Scientist: The target is a probable molybdenum cofactor guanylyltransferase from Methanomicrobiaceae, and the site spans its N-terminus and neighboring helices.

Target sequence: MKILMRSGIILAGGEARRAGGREKYFFSHCGATFISLLVSTLNEIVDEVIIVVRDTDQCHRFSEIAGVRVVPDRHKGRGPVGGIHAGVCEAEGDFLFAVACDMPCVSGDVIDYLFHAAEGFDAAIPRWENGMTEPLHAVYRRQALVRRFAGTEARSMRDLMSGLSVNYVDCDLLRRFDPELLTFTNINNEEDYIRLRAVYPEE

Starting nanobody, numbered sequentially: EVQLVESGGGLVQPGGSLTLSCAASGFTFSSYSMAWYRQAPGKKRELVAYISRKGITTYMKSVKGRFTISRDNAKNSVYLQMNSLRAEDTAVYYCAAGGSLGRPTYWGQGTLVTVSS

Computed backbone of the complex, before any changes:
């Protein structure tokens, strides 16, 4: 019997920055509300949740959240690649869902589908019709990341992905689970979250 | 003692139809997403059709409109109706149950579908 475990990695370290054109980095200033929303959804889909924070000083911020591990980014200055690397070092799952902490409206059905779509590949990564991807809302095979990190240094998410066998999942296909694709919505603060939920109530 | 048992495979002519069935036991079926994968000789296993716990479906591009996945939680079963079959659909088809709440993905043994004149 083959046993496949799932891990969730929430990227809560570093500041917003630009790399490779229009790619966004995750925000380091996500509060406990956004983290709790992500953990609540992920606990229904994955076997463990790891939160990667910027440094040791930030580890206290989420101490009240049960059943998660909080680890600092070991590879500072590398943006989300460093955060994923830190998460990979702690994760025990065969497949890992990596998500930026500013996506508090993630869909459990979308995440579950991405885990299925990653079978037979190193990653399942959503891709928009215009070619833009969501590498910080994607599933990765842990051993493929371990091998990739043992090789040439990856300086960007694009560089990391170029070393992987990727199943690019059309974002329009995911509308079956999440018609408004709220799962990909970056939200800067709780006030914007509240406004969004006034228009789109429910989880 | 988790079991997923596929059935319904066989030889069919191009343009024909088959219904695959997968009977599940040993876990809480309604709590799992279900999927059909296929693997042709010398190829990697690929996701063909997926159905969520709530019954929401999606398909790989090459089978959309020809294949239909469904589930019956009362019978602990998932089905794949395959219509307008083509030679490239020839493969071993596997039923899979997605991980949930500390449970890994479970796999069936597979059932062979051959599309040939």
């Amino acid at each position: 019997m083959k046993i496949l475990m799932r891990s969730g990695i929430i990227l809560a370290g570093g500041e917003a920055r630009r790399a490779g054109g229009r790619e966004k980095y995750f925000f380091s200033h996500c509060g406990a509300t956004f983290i709790s929303l992500l953990v609540s959804t992920l606990n229904e889909i994955v076997d463990e949740v790891i939160i990667v924070v910027r440094d040791t000083d930030q580890c206290h911020r989420f101490s009240e959240i049960a059943g998660v591990r909080v680890v600092p980014d070991r590879h500072k200055g590398r943006g989300p690649v460093g955060g994923i690397h830190a998460g990979v070092c702690e994760a025990e799952g065969d497949f890992l869902f990596a998500v930026a902490c500013d996506m508090p409206c993630v869909s459990g059905d979308v995440i579950d589908y991405l885990f299925h779509a990653a079978e037979g590949f190193d990653a399942a990564i959503p891709r928009w019709e215009n070619g833009m991807t969501e590498p910080l809302h994607a599933v990765y095979r842990r051993q493929a990341l371990v091998r990739r990190f043992a090789g040439t240094e990856a300086r960007s998410m694009r560089d990391l992905m170029s070393g992987l066998s990727v199943n690019y999942v059309d974002c329009d296909l995911l509308r079956r689970f999440d018609p408004e694709l709220l799962t990909f919505t970056n939200i800067n603060n709780e006030e914007d979250y509240i406004r969004l939920r006034a228009v789109y109530p429910e989880e | 003692e988790v079991q997923l048992v596929e059935s319904g495979g066989g030889l069919v002519q191009p343009g024909g139809s088959l219904t695959l069935s997968c009977a599940a036991s040993g876990f809480t079926f309604s709590s799992y997403s279900m999927a059909w994968y296929r693997q042709a000789p010398g190829k990697k296993r690929e996701l063909v059709a997926y159905i969520s716990r709530k019954g929401i479906t999606t398909y790989m591009k090459s089978v959309k409109g020809r294949f239909t996945i469904s589930r019956d939680n009362a019978k602990n079963s998932v089905y794949l109706q395959m219509n307008s079959l083509r030679a490239e659909d020839t493969a071993v088809y596997y039923c899979a149950a997605g991980g949930s709440l500390g449970r890994p993905t479970y796999w069936g043994q597979g059932t062979l579908v051959t599309v040939s004149s």

Colleague: The structures are predictions, and every outcome is computed from them rather than measured.

Scientist: What does T58R do in the binder's CDR2?

Colleague: T58 rests against target L173 and F177. The variant ranks worse than the start and has no reliable pose. A long, charged side chain probably suits this hydrophobic patch poorly.

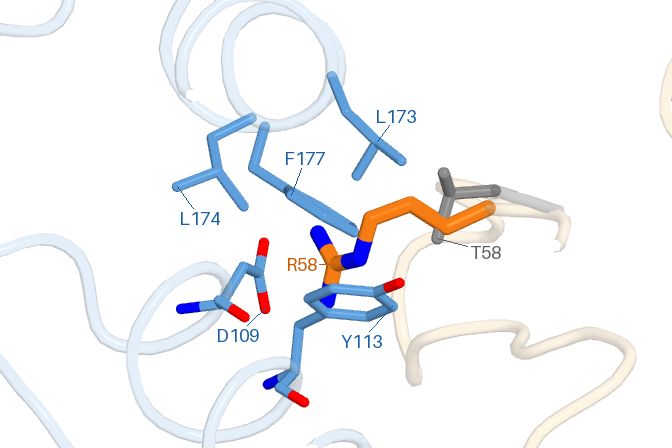
T58R is overlaid near target L173 and F177, with the old side chain gray, the new orange and the target blue. Throughout, dashed lines are the polar contacts of just the one model drawn; only those that persist from model to model count as bonds in the text.

Scientist: And S52V/G102R?

Colleague: S52 in CDR2 grazes target D109 and F177, and G102 in CDR3 grazes target D47. The pair is predicted to be deleterious. Its placement is uncertain, and either larger residue might crowd the interface.

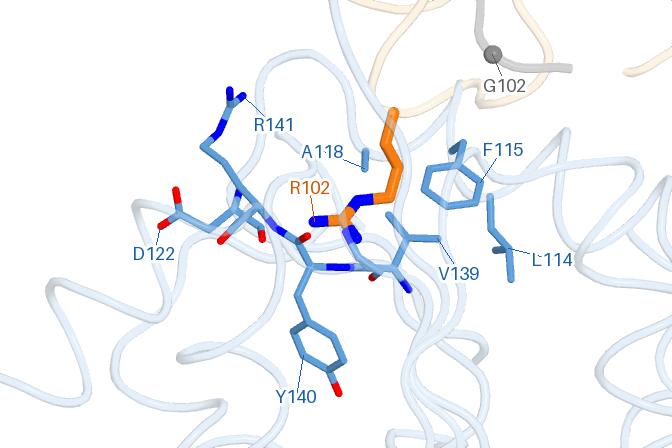
G102R is overlaid near target L114, F115 and D122.

Scientist: What about S33R/R53K?

Colleague: S33 in CDR1 hydrogen-bonds to target D112 and H116, while R53 in CDR2 brushes target E44 and I45. This is a poorer predicted binder, with no dependable pose. Arginine may not fit where serine bonds, though the substitutions aren't separated.

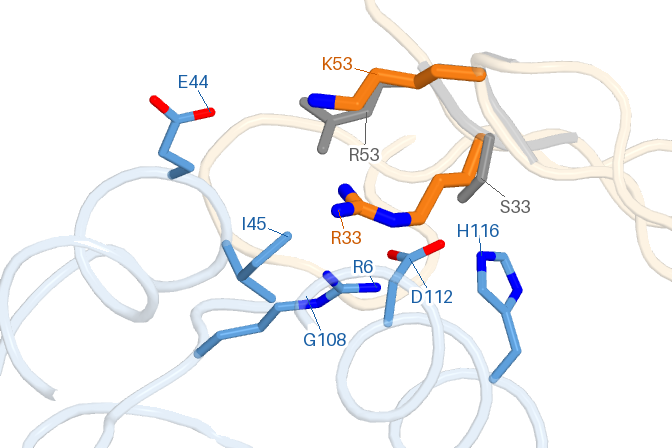
S33R/R53K is overlaid near target E44, I45, D112 and H116.

Scientist: How does Y50H/R53I fare?

Colleague: Besides R53, this replaces CDR2's Y50, which hydrogen-bonds to target D112 and lies against D112, Y113, H116 and F177. It ranks worse, and its contacts are uncertain. Histidine may be too short to span that patch, but R53I could contribute.

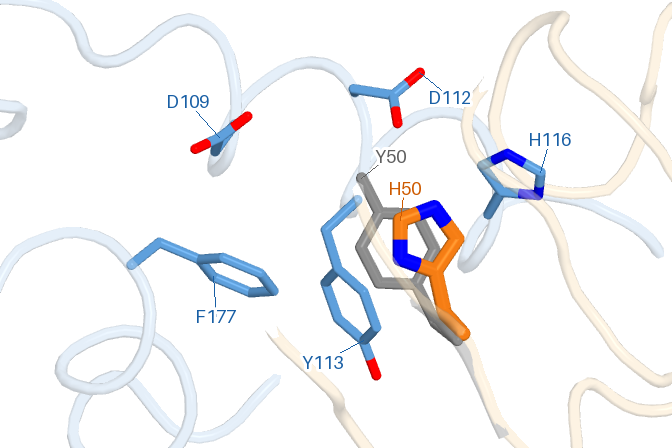
Y50H is overlaid near target D112, Y113 and H116.

Scientist: What about S52M alone?

Colleague: The serine only skims target D109 and F177. Methionine is predicted to destabilize the complex. No clear pose emerges, perhaps because there is little room here.

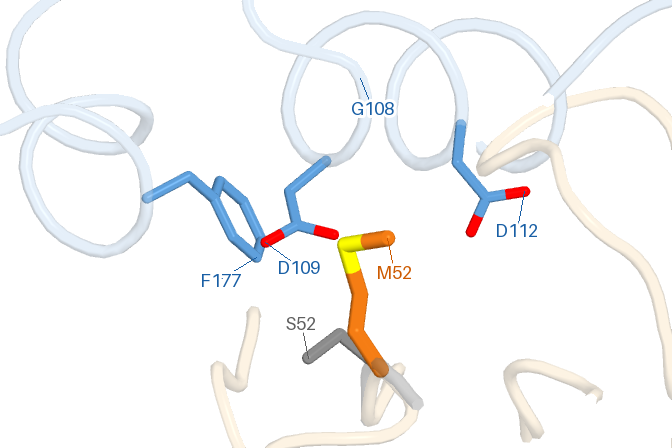
S52M is overlaid near target D109 and F177.

Scientist: And G99Q, in CDR3?

Colleague: The glycine backbone hydrogen-bonds to target R6. The variant ranks worse and cannot be placed reliably. The loop may need glycine's small size or backbone freedom.

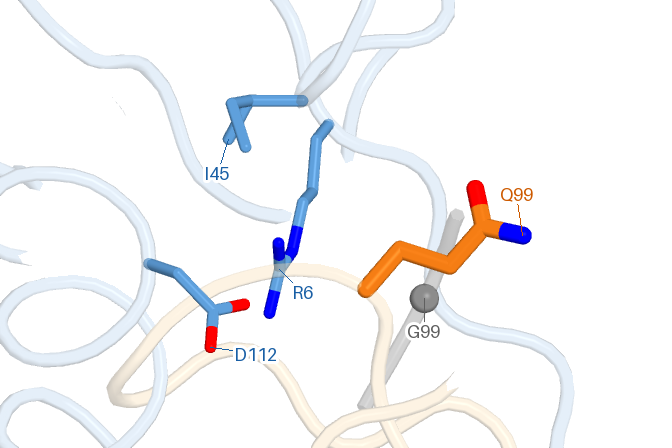
G99Q is overlaid near target R6, I45 and D112.

Scientist: What happens with Y50F/G99Y?

Colleague: Y50 bonds to target D112, and G99 to target R6. The combination is predicted to be deleterious, leaving the pose unresolved. Losing the hydroxyl at 50, adding a ring at 99, or both could explain it.

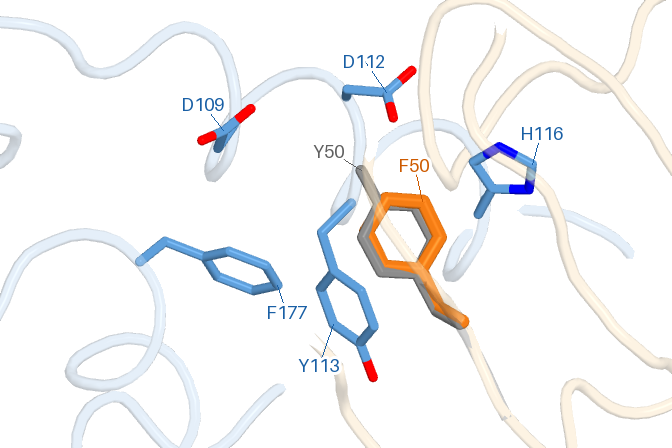
Y50F is overlaid near target D112, H116 and F177.

Scientist: And S100G?

Colleague: S100 in CDR3 lightly touches target E44. The substitution is predicted to be beneficial, and this variant becomes the working design. Glycine touches E44 just as lightly, so that contact doesn't explain the gain. Perhaps the loop bends more easily.

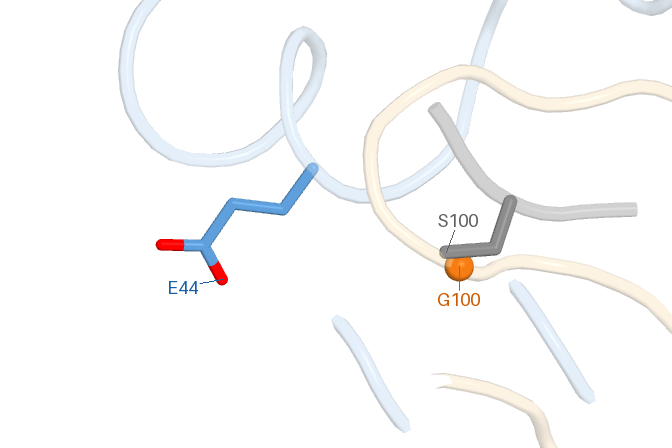
S100G is shown beside target E44.

Scientist: On that background, what does I56Y/G99W do?

Colleague: I56 in CDR2 leans on target R176 and F177, while G99 now skims target R6, E44, I45 and D112. The variant ranks far worse than the working design, with no trustworthy pose. Either aromatic ring might be too bulky.

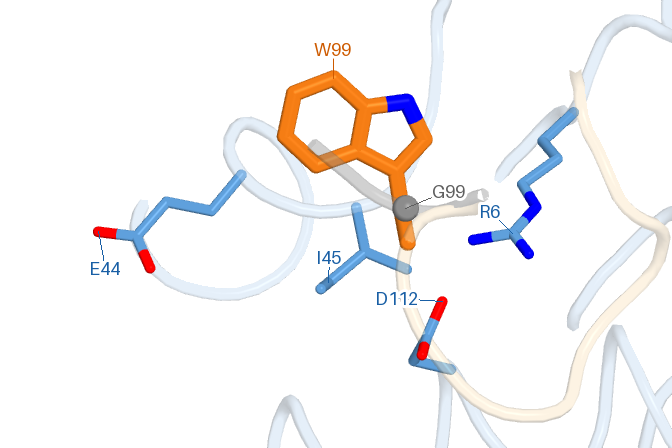
G99W is overlaid near target R6, I45 and D112.

Scientist: And G99E by itself?

Colleague: It replaces the same glycine, with the same light contacts. This is a far poorer predicted binder, of uncertain placement. As with glutamine, crowding or backbone strain is plausible, and target E44 and D112 may also repel the charge.

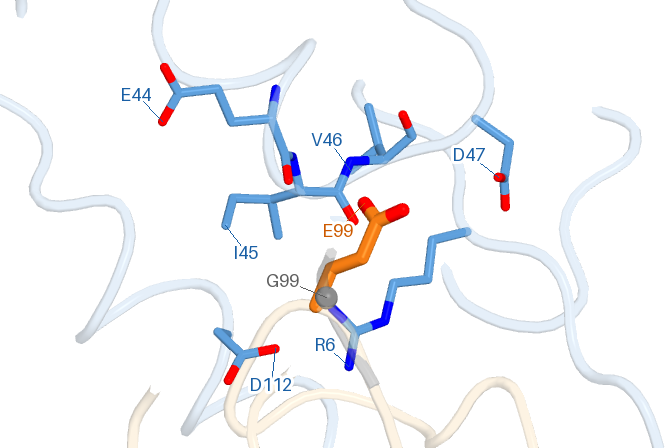
G99E is overlaid near target R6, E44 and D112.

Scientist: How about Y50N/R53K?

Colleague: Y50 still meets target D112 and the nearby rings, and R53 grazes target E44, I45 and D109. The pair is predicted to destabilize the complex greatly. New contacts are unclear. Asparagine probably cannot replace tyrosine's broad packing, though R53K may share responsibility.

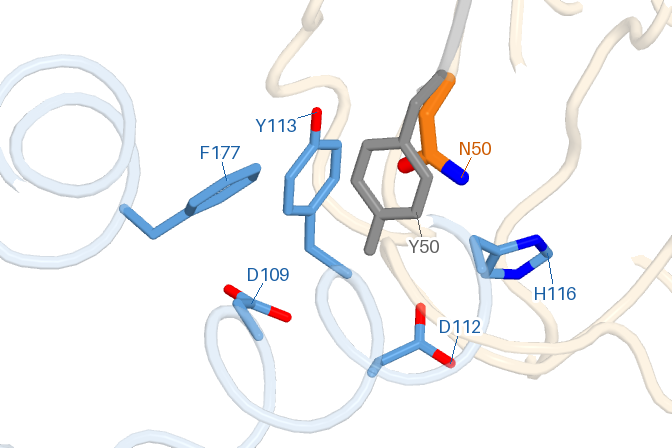
Y50N is overlaid near target D112, Y113 and F177.

Scientist: What does G102K do?

Colleague: G102 brushes the target stretch from N43 to D47. Lysine ranks far worse and yields no reliable pose. Although the nearby acids might seem inviting, space or loop shape may matter more, which would also fit the G102R variant.

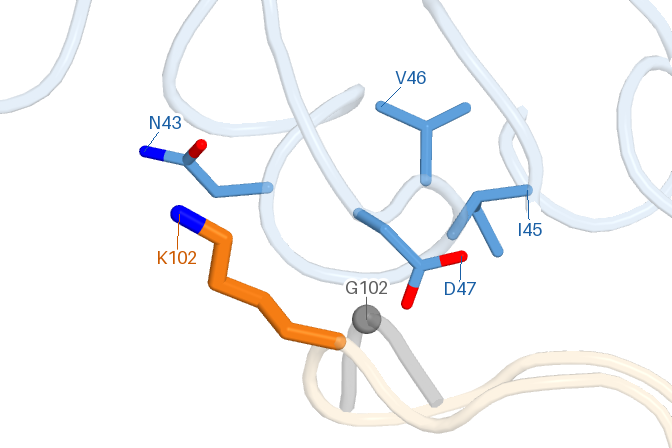
G102K is shown with target N43, I45, V46 and D47.

Scientist: And T58A/T105S?

Colleague: T58 now touches target L173, R176 and F177, and T105 in CDR3 shares a backbone hydrogen bond with target L4. This is a far better predicted binder, so both substitutions join the working design. A58 nestles against target Y113, L173 and F177, S105 rests on L4, and binder G99 regains its bond to R6. Alanine may fit the hydrophobic patch better than threonine or arginine, but neither substitution can be credited alone.

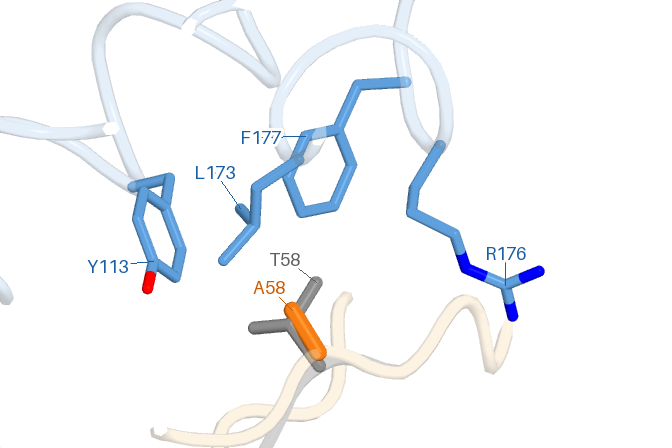
T58A is shown with target Y113, L173, R176 and F177.

Scientist: What about Y106N?

Colleague: Y106 in CDR3 lies against target M1. The substitution is predicted to stabilize the complex and is carried forward. N106 still touches M1. Elsewhere, binder A35 meets target H116 and binder R45 forms a salt bridge with target E119, while binder G99 loses its bond to R6 and P104 leaves target I3. The gain may come from this resettling.

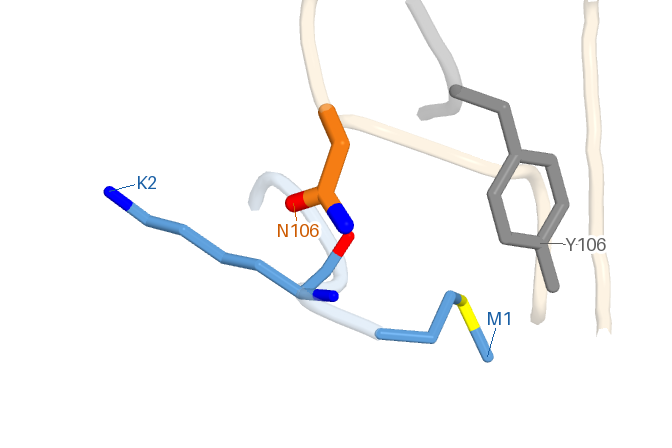
Y106N is shown near target M1 and K2, with the old binder overlaid on the new pose.

Scientist: And L101G?

Colleague: L101 in CDR3 sits against target D47. The change is predicted to be neutral, so the working design keeps leucine. G101 only skims target E44 through D47. The backbone of binder G102 bonds to D47 and P104 returns to I3, but binder R45 and K61 lose their salt bridges to target E119 and D170. These shifts may cancel.

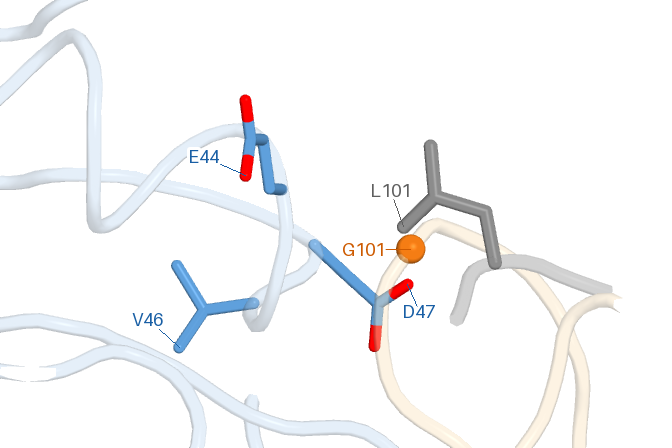
L101G is shown with target E44, V46 and D47.

Scientist: How does Y50Q/S105I fare?

Colleague: Y50 holds its usual place on target D112, Y113, H116 and F177. S105 now hydrogen-bonds to the backbone of target K2 and I3 and rests on I3. The pair is predicted to be strongly deleterious, with no settled pose. Glutamine lacks the ring and isoleucine the hydroxyl, and either loss could matter.

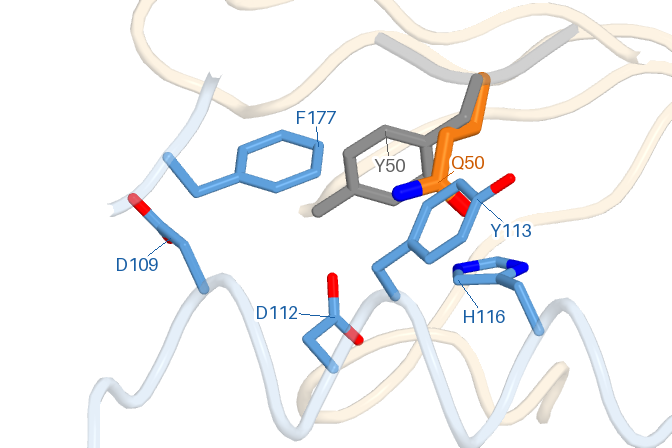
Y50Q is overlaid near target D112, Y113, H116 and F177.

Scientist: Which design ranks best overall?

Colleague: The one carrying T58A/S100G/T105S/Y106N, a far better predicted binder than the start, with a confidently modelled interface.

Its sequence: EVQLVESGGGLVQPGGSLTLSCAASGFTFSSYSMAWYRQAPGKKRELVAYISRKGITAYMKSVKGRFTISRDNAKNSVYLQMNSLRAEDTAVYYCAAGGGLGRPSNWGQGTLVTVSS

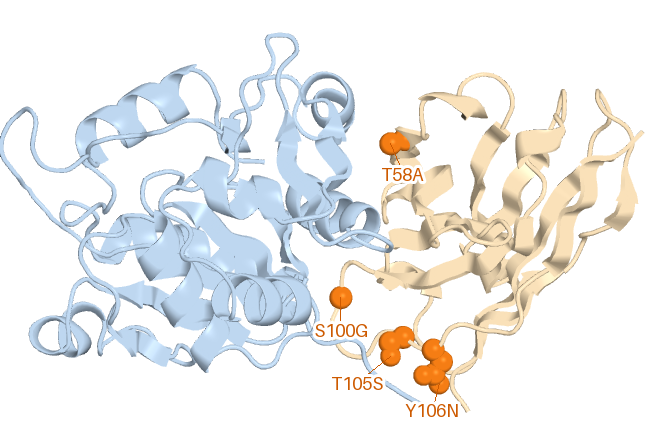
The whole complex shows the target in pale blue and the binder in pale orange, with side chains changed from the start as orange spheres.

Scientist: So what does this target want from a binder?

Colleague: The predictions favor hydrogen bonds surrounded by hydrophobic packing on the target's helices. Binder S33 and Y50 bond to target D112, and S33 and framework Y37 to target H116. Binder L47, Y50, I56 and A58 cover the patch around target Y113 and F177. Tyrosine looks preferable at 50, although it is only ever replaced alongside another substitution.

They also favor small side chains in the binder: serine at 52, glycine at 99, 100 and 102, and alanine at 58 paired with serine at 105. Beside the target's N-terminus, asparagine at 106 outranks tyrosine. The leucine at 101 and the framework salt bridges appear negotiable when other contacts compensate. The predictions argue against long or charged replacements at 52, 58, 99 and 102, even where an opposite charge on the target lies close by.